User: What chemical problem does a binder face on this helix-turn-helix transcriptional regulator from Thermoleophilia?

Reply: The site spans helices, loops and strands, mixing positively charged arginines with polar groups and nonpolar patches. A binder has to cover the patches while replacing the hydrogen bonds of any water it displaces. Every structure and change in binding discussed here is computed, not measured.

User: The target sequence is: MNVRPGEGDPVCPRYQDAAELVGRRWSAAVIRVTLDGPARFTHIQQRVHGVSARLLTQRLRELEDAGIVERAPGPAGAVSYSLTDKGRALARVIAELERWSRAWT

The starting 72-residue minibinder is: NKEEEEEQRRAMEKDGMQFVDDIVKEEDLDDAEIAEELKEILKDQFMEASPELIDEIVEKSMKKLRAKKAAQ

Computed backbone of the complex, before any changes:
Amino acid sequence: MNVRPGEGDPVCPRYQDAAELVGRRWSAAVIRVTLDGPARFTHIQQRVHGVSARLLTQRLRELEDAGIVERAPGPAGAVSYSLTDKGRALARVIAELERWSRAWT
Amino acid sequence: NKEEEEEQRRAMEKDGMQFVDDIVKEEDLDDAEIAEELKEILKDQFMEASPELIDEIVEKSMKKLRAKKAAQ
């Protein structure tokens, strides 16, 4: 349904791209976990209830490819995931989504 | 160094069983397919582990999986 023709500008494609990136299943939850600091795969999986190893692998690669998370060697030789500067710039977006969910859902 | 290798081995064994349990839940795979998926995840998550160590952990994890199936 549309309001009257000519009202309101179209939604920017860059905004839509960002919304779809963050809105992909589990992506916001993964970012939420990494906001607390560097995290191993299994720690992320434990905190993101219901995500399979296969899907989590895919989400982490997508976030890495988008420049939101980065990989580094961690304790016991396991890969650790951290937010980049680009990823940390999403901190307020994630925090407000969490706040909204607690108030309205 | 021997202490670092043992720490890595323990972490891989623990994570390996978590990965196996998840793979089994998600897909109807035979044992060879499960082992191959486990191998790929371990290589991705433990980039510095030798191929020999990866294979050892895969075998240990698959032995535990078979033992769990036999006990059901």
């Amino acid at each position: 349904m549309n309001v009257r023709p000519g009202e309101g500008d179209p939604v920017c494609p860059r905004y839509q791209d960002a919304a779809e990136l963050v809105g992909r299943r589990w992506s916001a939850a993964v970012i939420r976990v990494t906001l607390d600091g560097p995290a191993r795969f299994t720690h992320i999986q434990q905190r993101v209830h219901g995500v399979s190893a296969r899907l989590l692998t895919q989400r982490l690669r997508e976030l890495e490819d988008a420049g939101i998370v980065e990989r580094a060697p961690g304790p016991a030789g396991a890969v650790s995931y951290s937010l980049t500067d680009k990823g940390r710039a999403l901190a307020r977006v994630i925090a407000e989504l969490e706040r909204w969910s607690r108030a309205w859902t | 160094n021997k202490e670092e290798e043992e720490e890595q081995r323990r972490a891989m064994e623990k994570d390996g069983m978590q990965f196996v349990d998840d793979i089994v839940k998600e897909e109807d795979l035979d044992d060879a397919e499960i082992a191959e998926e486990l191998k790929e995840i371990l290589k991705d998550q433990f980039m510095e582990a030798s191929p020999e160590l990866i294979d050892e952990i895969v075998e240990k994890s698959m032995k535990k999986l078979r033992a769990k199936k036999a006990a059901q």

Swaps always refer to the binder. In its first helix, A11 grazes target R40 and A76, and E26 rests on target S52. Is predicted binding better after A11S+E26L, or not?

Reply: Not. It's predicted to be worse, so the parent sequence, our best so far, stays. S11 and L26 make much the same contacts, but binder D22 loses hold of target S52 and A53. That may be the cost, though neither swap can be singled out.

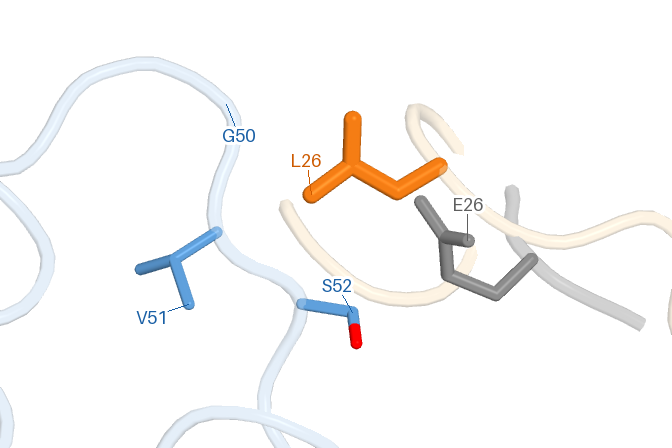
E26L beside target G50, V51 and S52, with the old side chain gray, the new one orange and target residues blue. These views use one predicted model apiece and draw its polar contacts as dashes; some don't hold up in repeat predictions, and the text doesn't count them.

User: Binder D22 hydrogen-bonds to target Q45 and the A53 backbone, and lies against S52 and A53. Gain, loss or no change from D22N?

Reply: A predicted gain, making this the parent sequence. N22 keeps both bonds and adds one to the target V51 backbone, while binder Q18 gains bonds to target T42, Q45 and Q46. Unlike aspartate, asparagine can donate hydrogen bonds as well as accept them, which probably suits the exposed backbone here.

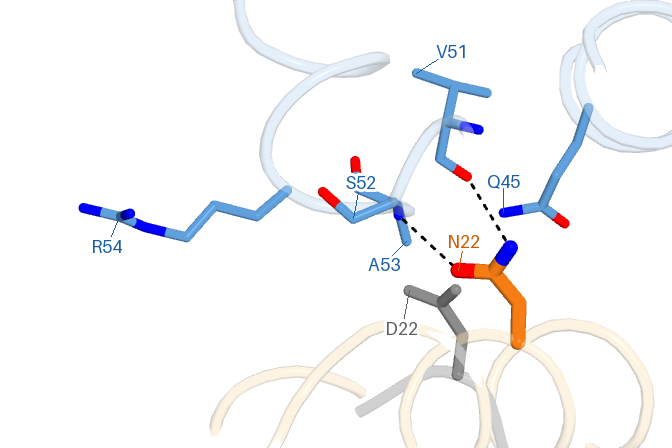
D22N with target Q45, V51, S52 and A53.

User: Binder Q45, in the second helix, touches target F41 and bonds to Y81 and the V79 backbone. Binder F46 covers target G77 and A78. Will Q45R+F46E let the binder engage the target more strongly?

Reply: No, far less strongly by prediction, and the mutant is dropped. It has no reliable modelled placement, so its contacts are unknown. Two new charges beside largely nonpolar surface could be responsible.

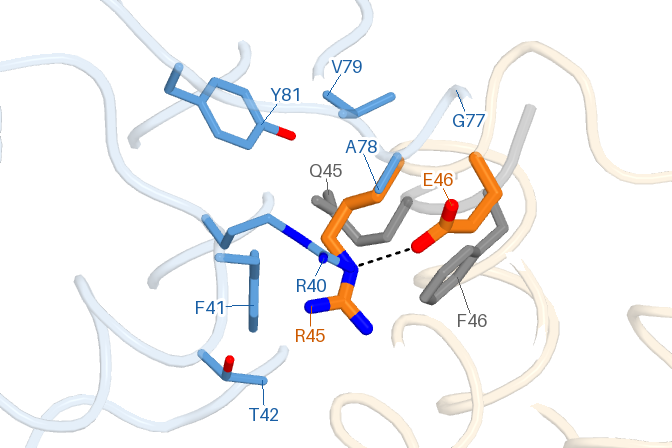
Q45R+F46E with target F41, G77, A78, V79 and Y81.

User: Binder N22 bonds to target Q45, V51 and A53, and binder M47 leans on target V79. After N22H+M47N, does the binder bind more or less avidly?

Reply: Less avidly, the prediction suggests, so the parent sequence stands. H22 lies against target Q45 without those bonds, and N47 only skims target R71 and V79. The ring may fit poorly where the amide sat, but both positions lose contact.

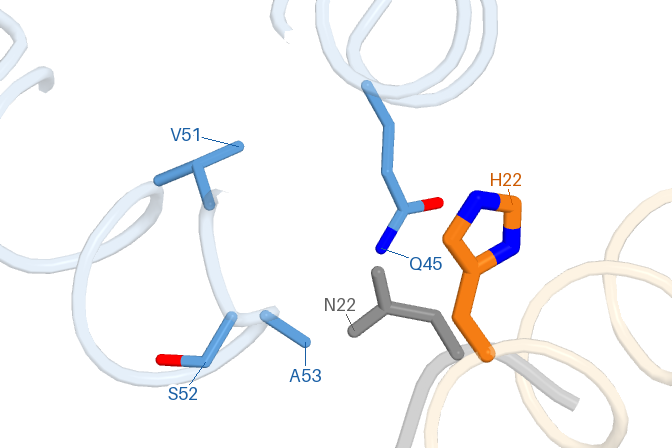
N22H with target Q45, V51, S52 and A53.

User: Binder F19 sits on target F41 and T42, and binder F46 on G77 and A78. Is binding better after F19H+F46V?

Reply: No, it's predicted to be far worse, and both are discarded. H19 keeps only target F41, V46 hardly reaches the target, and binder Q18 loses bonds to target T42 and Q45. New bonds elsewhere apparently cannot offset weakening two nonpolar contacts at once.

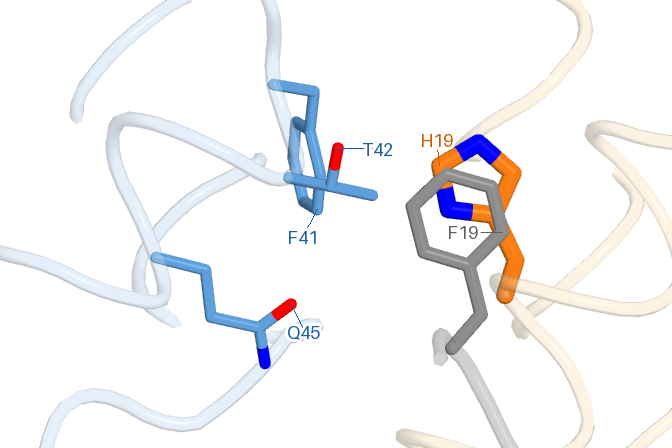
F19H with target F41, T42 and Q45.

User: Binder Q8 brushes target A76 and G77, while binder E26 lies on target G50 and S52. Gain, loss or no change from Q8M+E26Y?

Reply: A computed gain, and both enter the parent sequence. M8 settles on target A76. Y26 covers G50 and S52 and bonds to the G50 backbone, though binder N22 loses its bond to target Q45. A broad ring with a hydroxyl plausibly suits this loop, but this mutant cannot divide the credit.

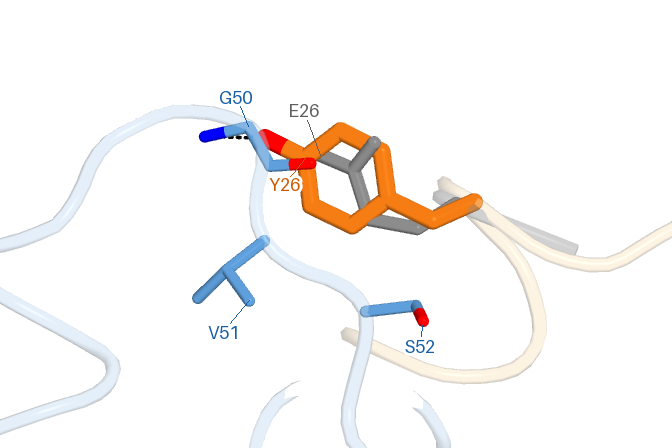
E26Y with target G50, V51 and S52.

User: Binder D15 forms a salt bridge with target R40 and touches T42. Binder Q45 contacts target F41, V79 and Y81. Will D15E+Q45Y strengthen engagement?

Reply: No, it's expected to be much weaker, so neither is kept. The predicted arrangement is too uncertain to read. A longer acid might misalign the salt bridge, or tyrosine might crowd its neighbours.

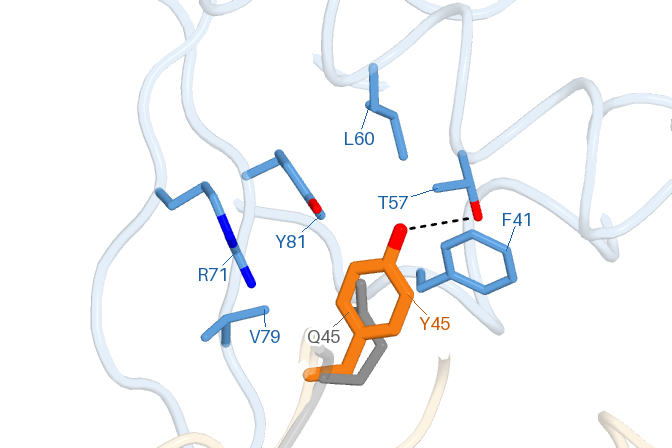
Q45Y with target F41, V79 and Y81.

User: Binder D44 holds target R71 through a salt bridge and a backbone hydrogen bond. More or less avid after D44Y?

Reply: Far less avid in the prediction, and the parent sequence stays. Y44 keeps the backbone bond, lies against target R61 and R71 and bonds to E64. But the salt bridge disappears, and binder Q18 loses bonds to target T42 and Q46. Beside two arginines, negative charge seems worth more than extra bulk.

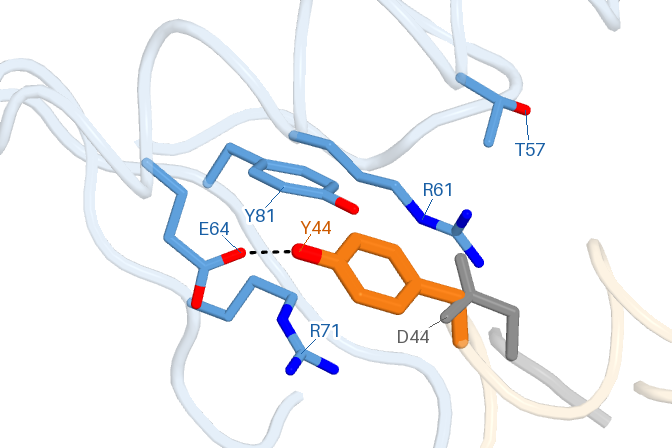
D44Y with target R61, E64 and R71.

User: Binder A11 hardly reaches target R40 and A76, and binder F19 rests on F41 and T42. Is binding better after A11S+F19M, or not?

Reply: Better, yes, as predicted, and both are carried forward. S11 bonds to target R40, and M19 keeps both of phenylalanine's partners. Binder D15 and E27 gain bonds to target T42 and the A53 backbone, respectively. Flexible methionine may let the helix settle. A11S made no such bond alongside E26L, so its role seems to depend on context.

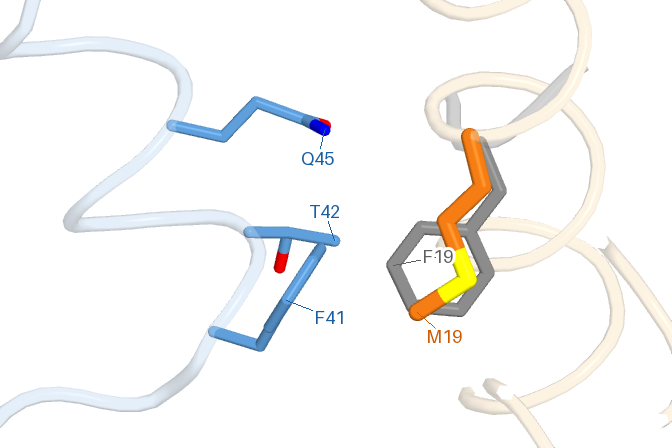
F19M with target F41, T42 and Q45.

User: Binder M19 now covers target F41 and T42, and binder I23 grazes target A53. What change comes from M19Y+I23T?

Reply: A predicted loss, so both are rejected. Y19 and T23 meet the same partners, but the bonds just gained by binder D15 and E27 vanish. Restoring a rigid ring may undo the fit, though T23 could contribute.

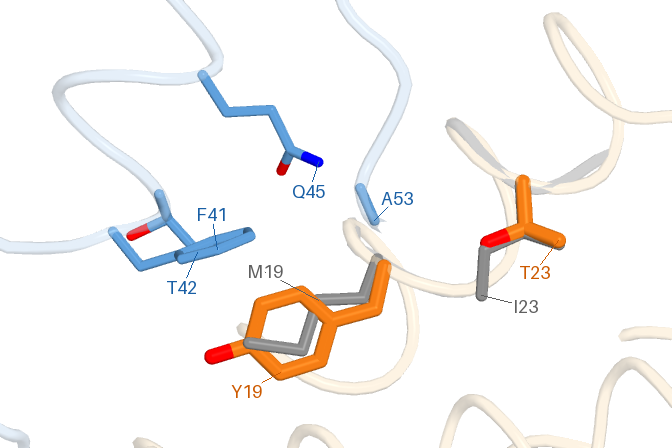
M19Y+I23T with target F41, T42 and A53.

User: Binder Y26 covers target G50 and S52. Binder E27 touches S52, bonds to the target backbone at A53 and R54, and forms a salt bridge with R54. Will Y26S+E27Q make the binder engage more strongly?

Reply: No, less strongly as modelled, and the parent sequence holds. S26 reaches only target S52, and Q27 retains just a hydrogen bond to R54. Lost coverage and lost charge could both matter.

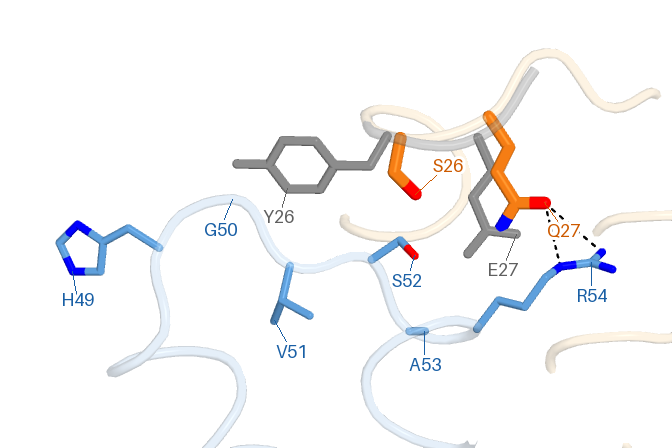
Y26S+E27Q with target G50, S52, A53 and R54.

User: Binder M8 lies against target A76 and G77. More or less avid after M8Q?

Reply: Apparently neither; predicted binding looks unchanged, and M8 stays. Q8 only skims those residues, so that contact seems to add little. This points to Y26 as the likelier source of the gain from Q8M+E26Y.

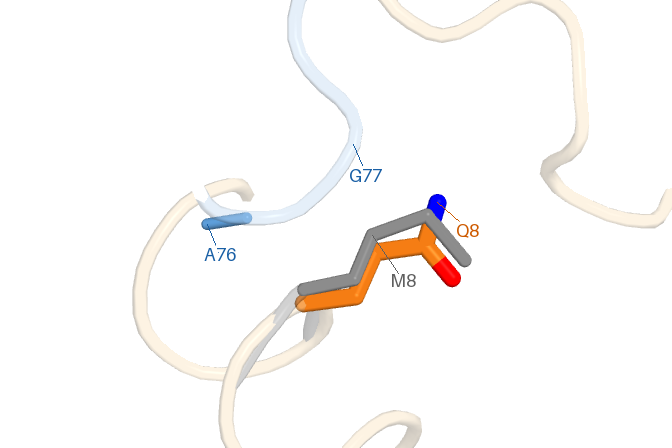
M8Q with target A76 and G77.

User: Binder Q18 bonds to target T42, Q45 and Q46, and binder N22 to the V51 and A53 backbone. Is binding better after Q18S+N22L?

Reply: No, it's computed to be worse, so neither stays. S18 keeps only a backbone bond with target Q45. L22 touches target Q45 and A53, but its side chain cannot hydrogen-bond. Either loss of polar contacts might explain the result.

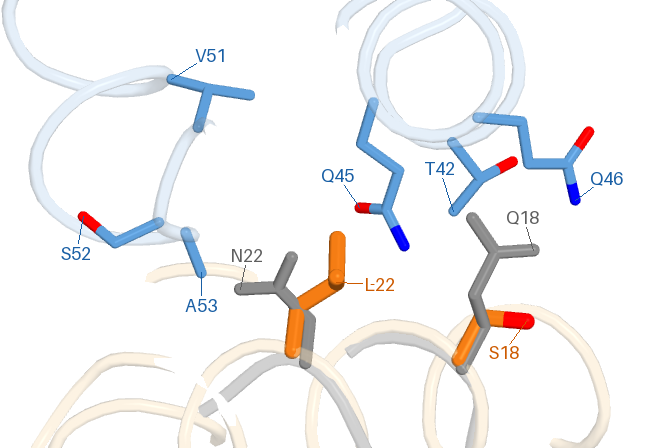
Q18S+N22L with target T42, Q45, Q46, V51 and A53.

User: Binder Q18 has those three partners, and binder M47 rests on target V79. Gain, loss or no change from Q18H+M47E?

Reply: No predicted change, and the parent sequence remains. H18 bonds only to target Q46, while E47 keeps V79 and adds a salt bridge with target R71. The effects may cancel, or both may be small.

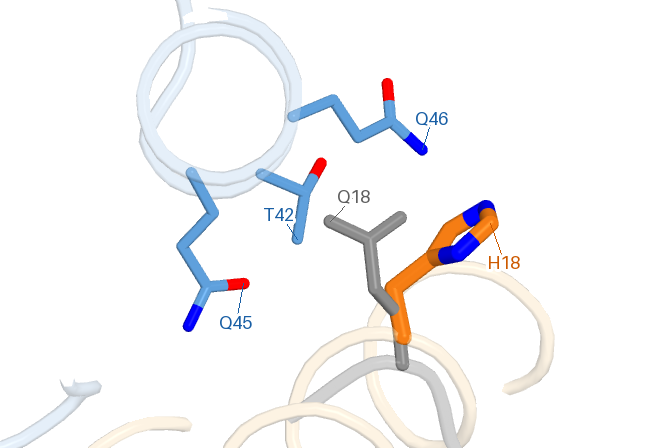
Q18H with target T42, Q45 and Q46.

User: Binder Q45 contacts target F41, V79 and Y81, and binder M47 also touches V79. Will Q45N+M47P let the binder engage more strongly?

Reply: No, about as strongly by prediction, so they aren't adopted. N45 reproduces glutamine's contacts and P47 still meets target V79, suggesting that a shorter amide suffices. Binder D44 loses its salt bridge to target R71 without evident cost, so that bridge alone may not explain D44Y.

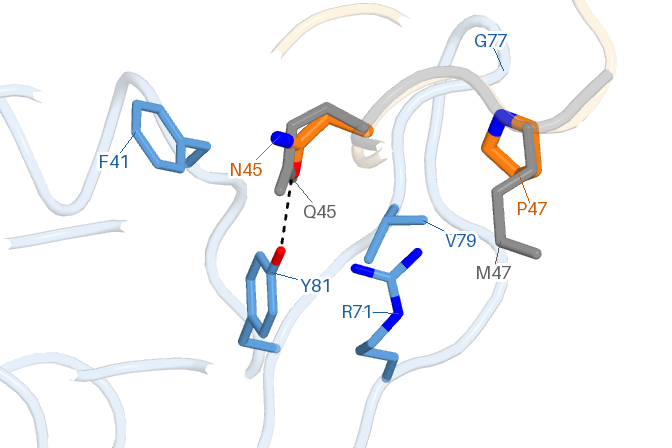
Q45N+M47P with target F41, R71, V79 and Y81.

User: Binder Q18 bonds to target T42, Q45 and Q46, whereas K68, in the binder's third helix, has no lasting target contact. More or less avid after Q18S+K68L?

Reply: Apparently neither; modelled binding is about the same, and the parent sequence stays. S18 barely reaches those residues, L68 makes no steady contact, and binder Y26 bonds to the target G50 backbone. Q18's bonds look dispensable, making N22L the likelier cause of the loss from Q18S+N22L.

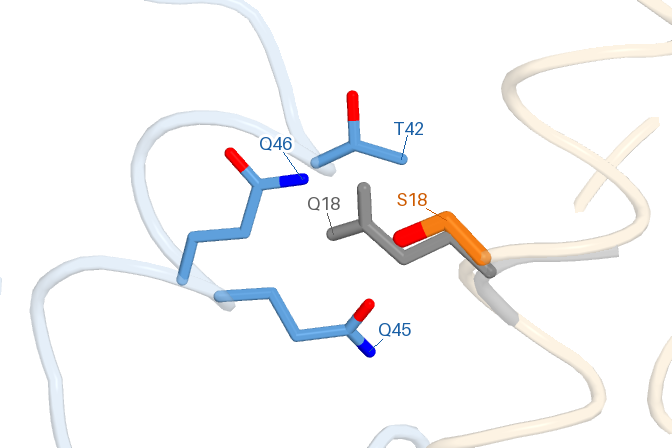
Q18S with target T42, Q45 and Q46.

User: Which design comes out best overall?

Reply: The one carrying Q8M+A11S+F19M+D22N+E26Y, predicted to bind far better than the start, with a confidently modelled interface.

Its sequence is: NKEEEEEMRRSMEKDGMQMVDNIVKYEDLDDAEIAEELKEILKDQFMEASPELIDEIVEKSMKKLRAKKAAQ

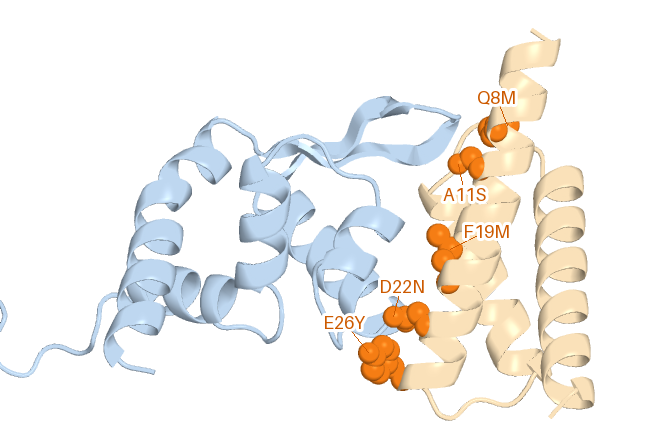
The final complex, with the target pale blue, the binder pale orange and side chains that differ from the start as orange spheres.

User: So what does this target want from a binder?

Reply: The predictions most clearly favor asparagine at binder position 22, bonding to the target V51 and A53 backbone, and aspartate rather than tyrosine at 44, near target R61 and R71.

With less certainty, because these swaps come in pairs, they favor tyrosine at 26 over target G50 and S52, and methionine at 19 on F41 and T42 together with serine at 11 by R40. They also support keeping binder D15 and E27 facing target R40 and R54, an amide at 45 beside target F41 and Y81, and binder F46 over target G77 and A78. Binder positions 8, 18 and 47 appear more forgiving.

They argue against histidine or leucine at 22, histidine or tyrosine at 19, arginine or tyrosine at 45, and glutamate or valine at 46, though each of these is seen only alongside another swap.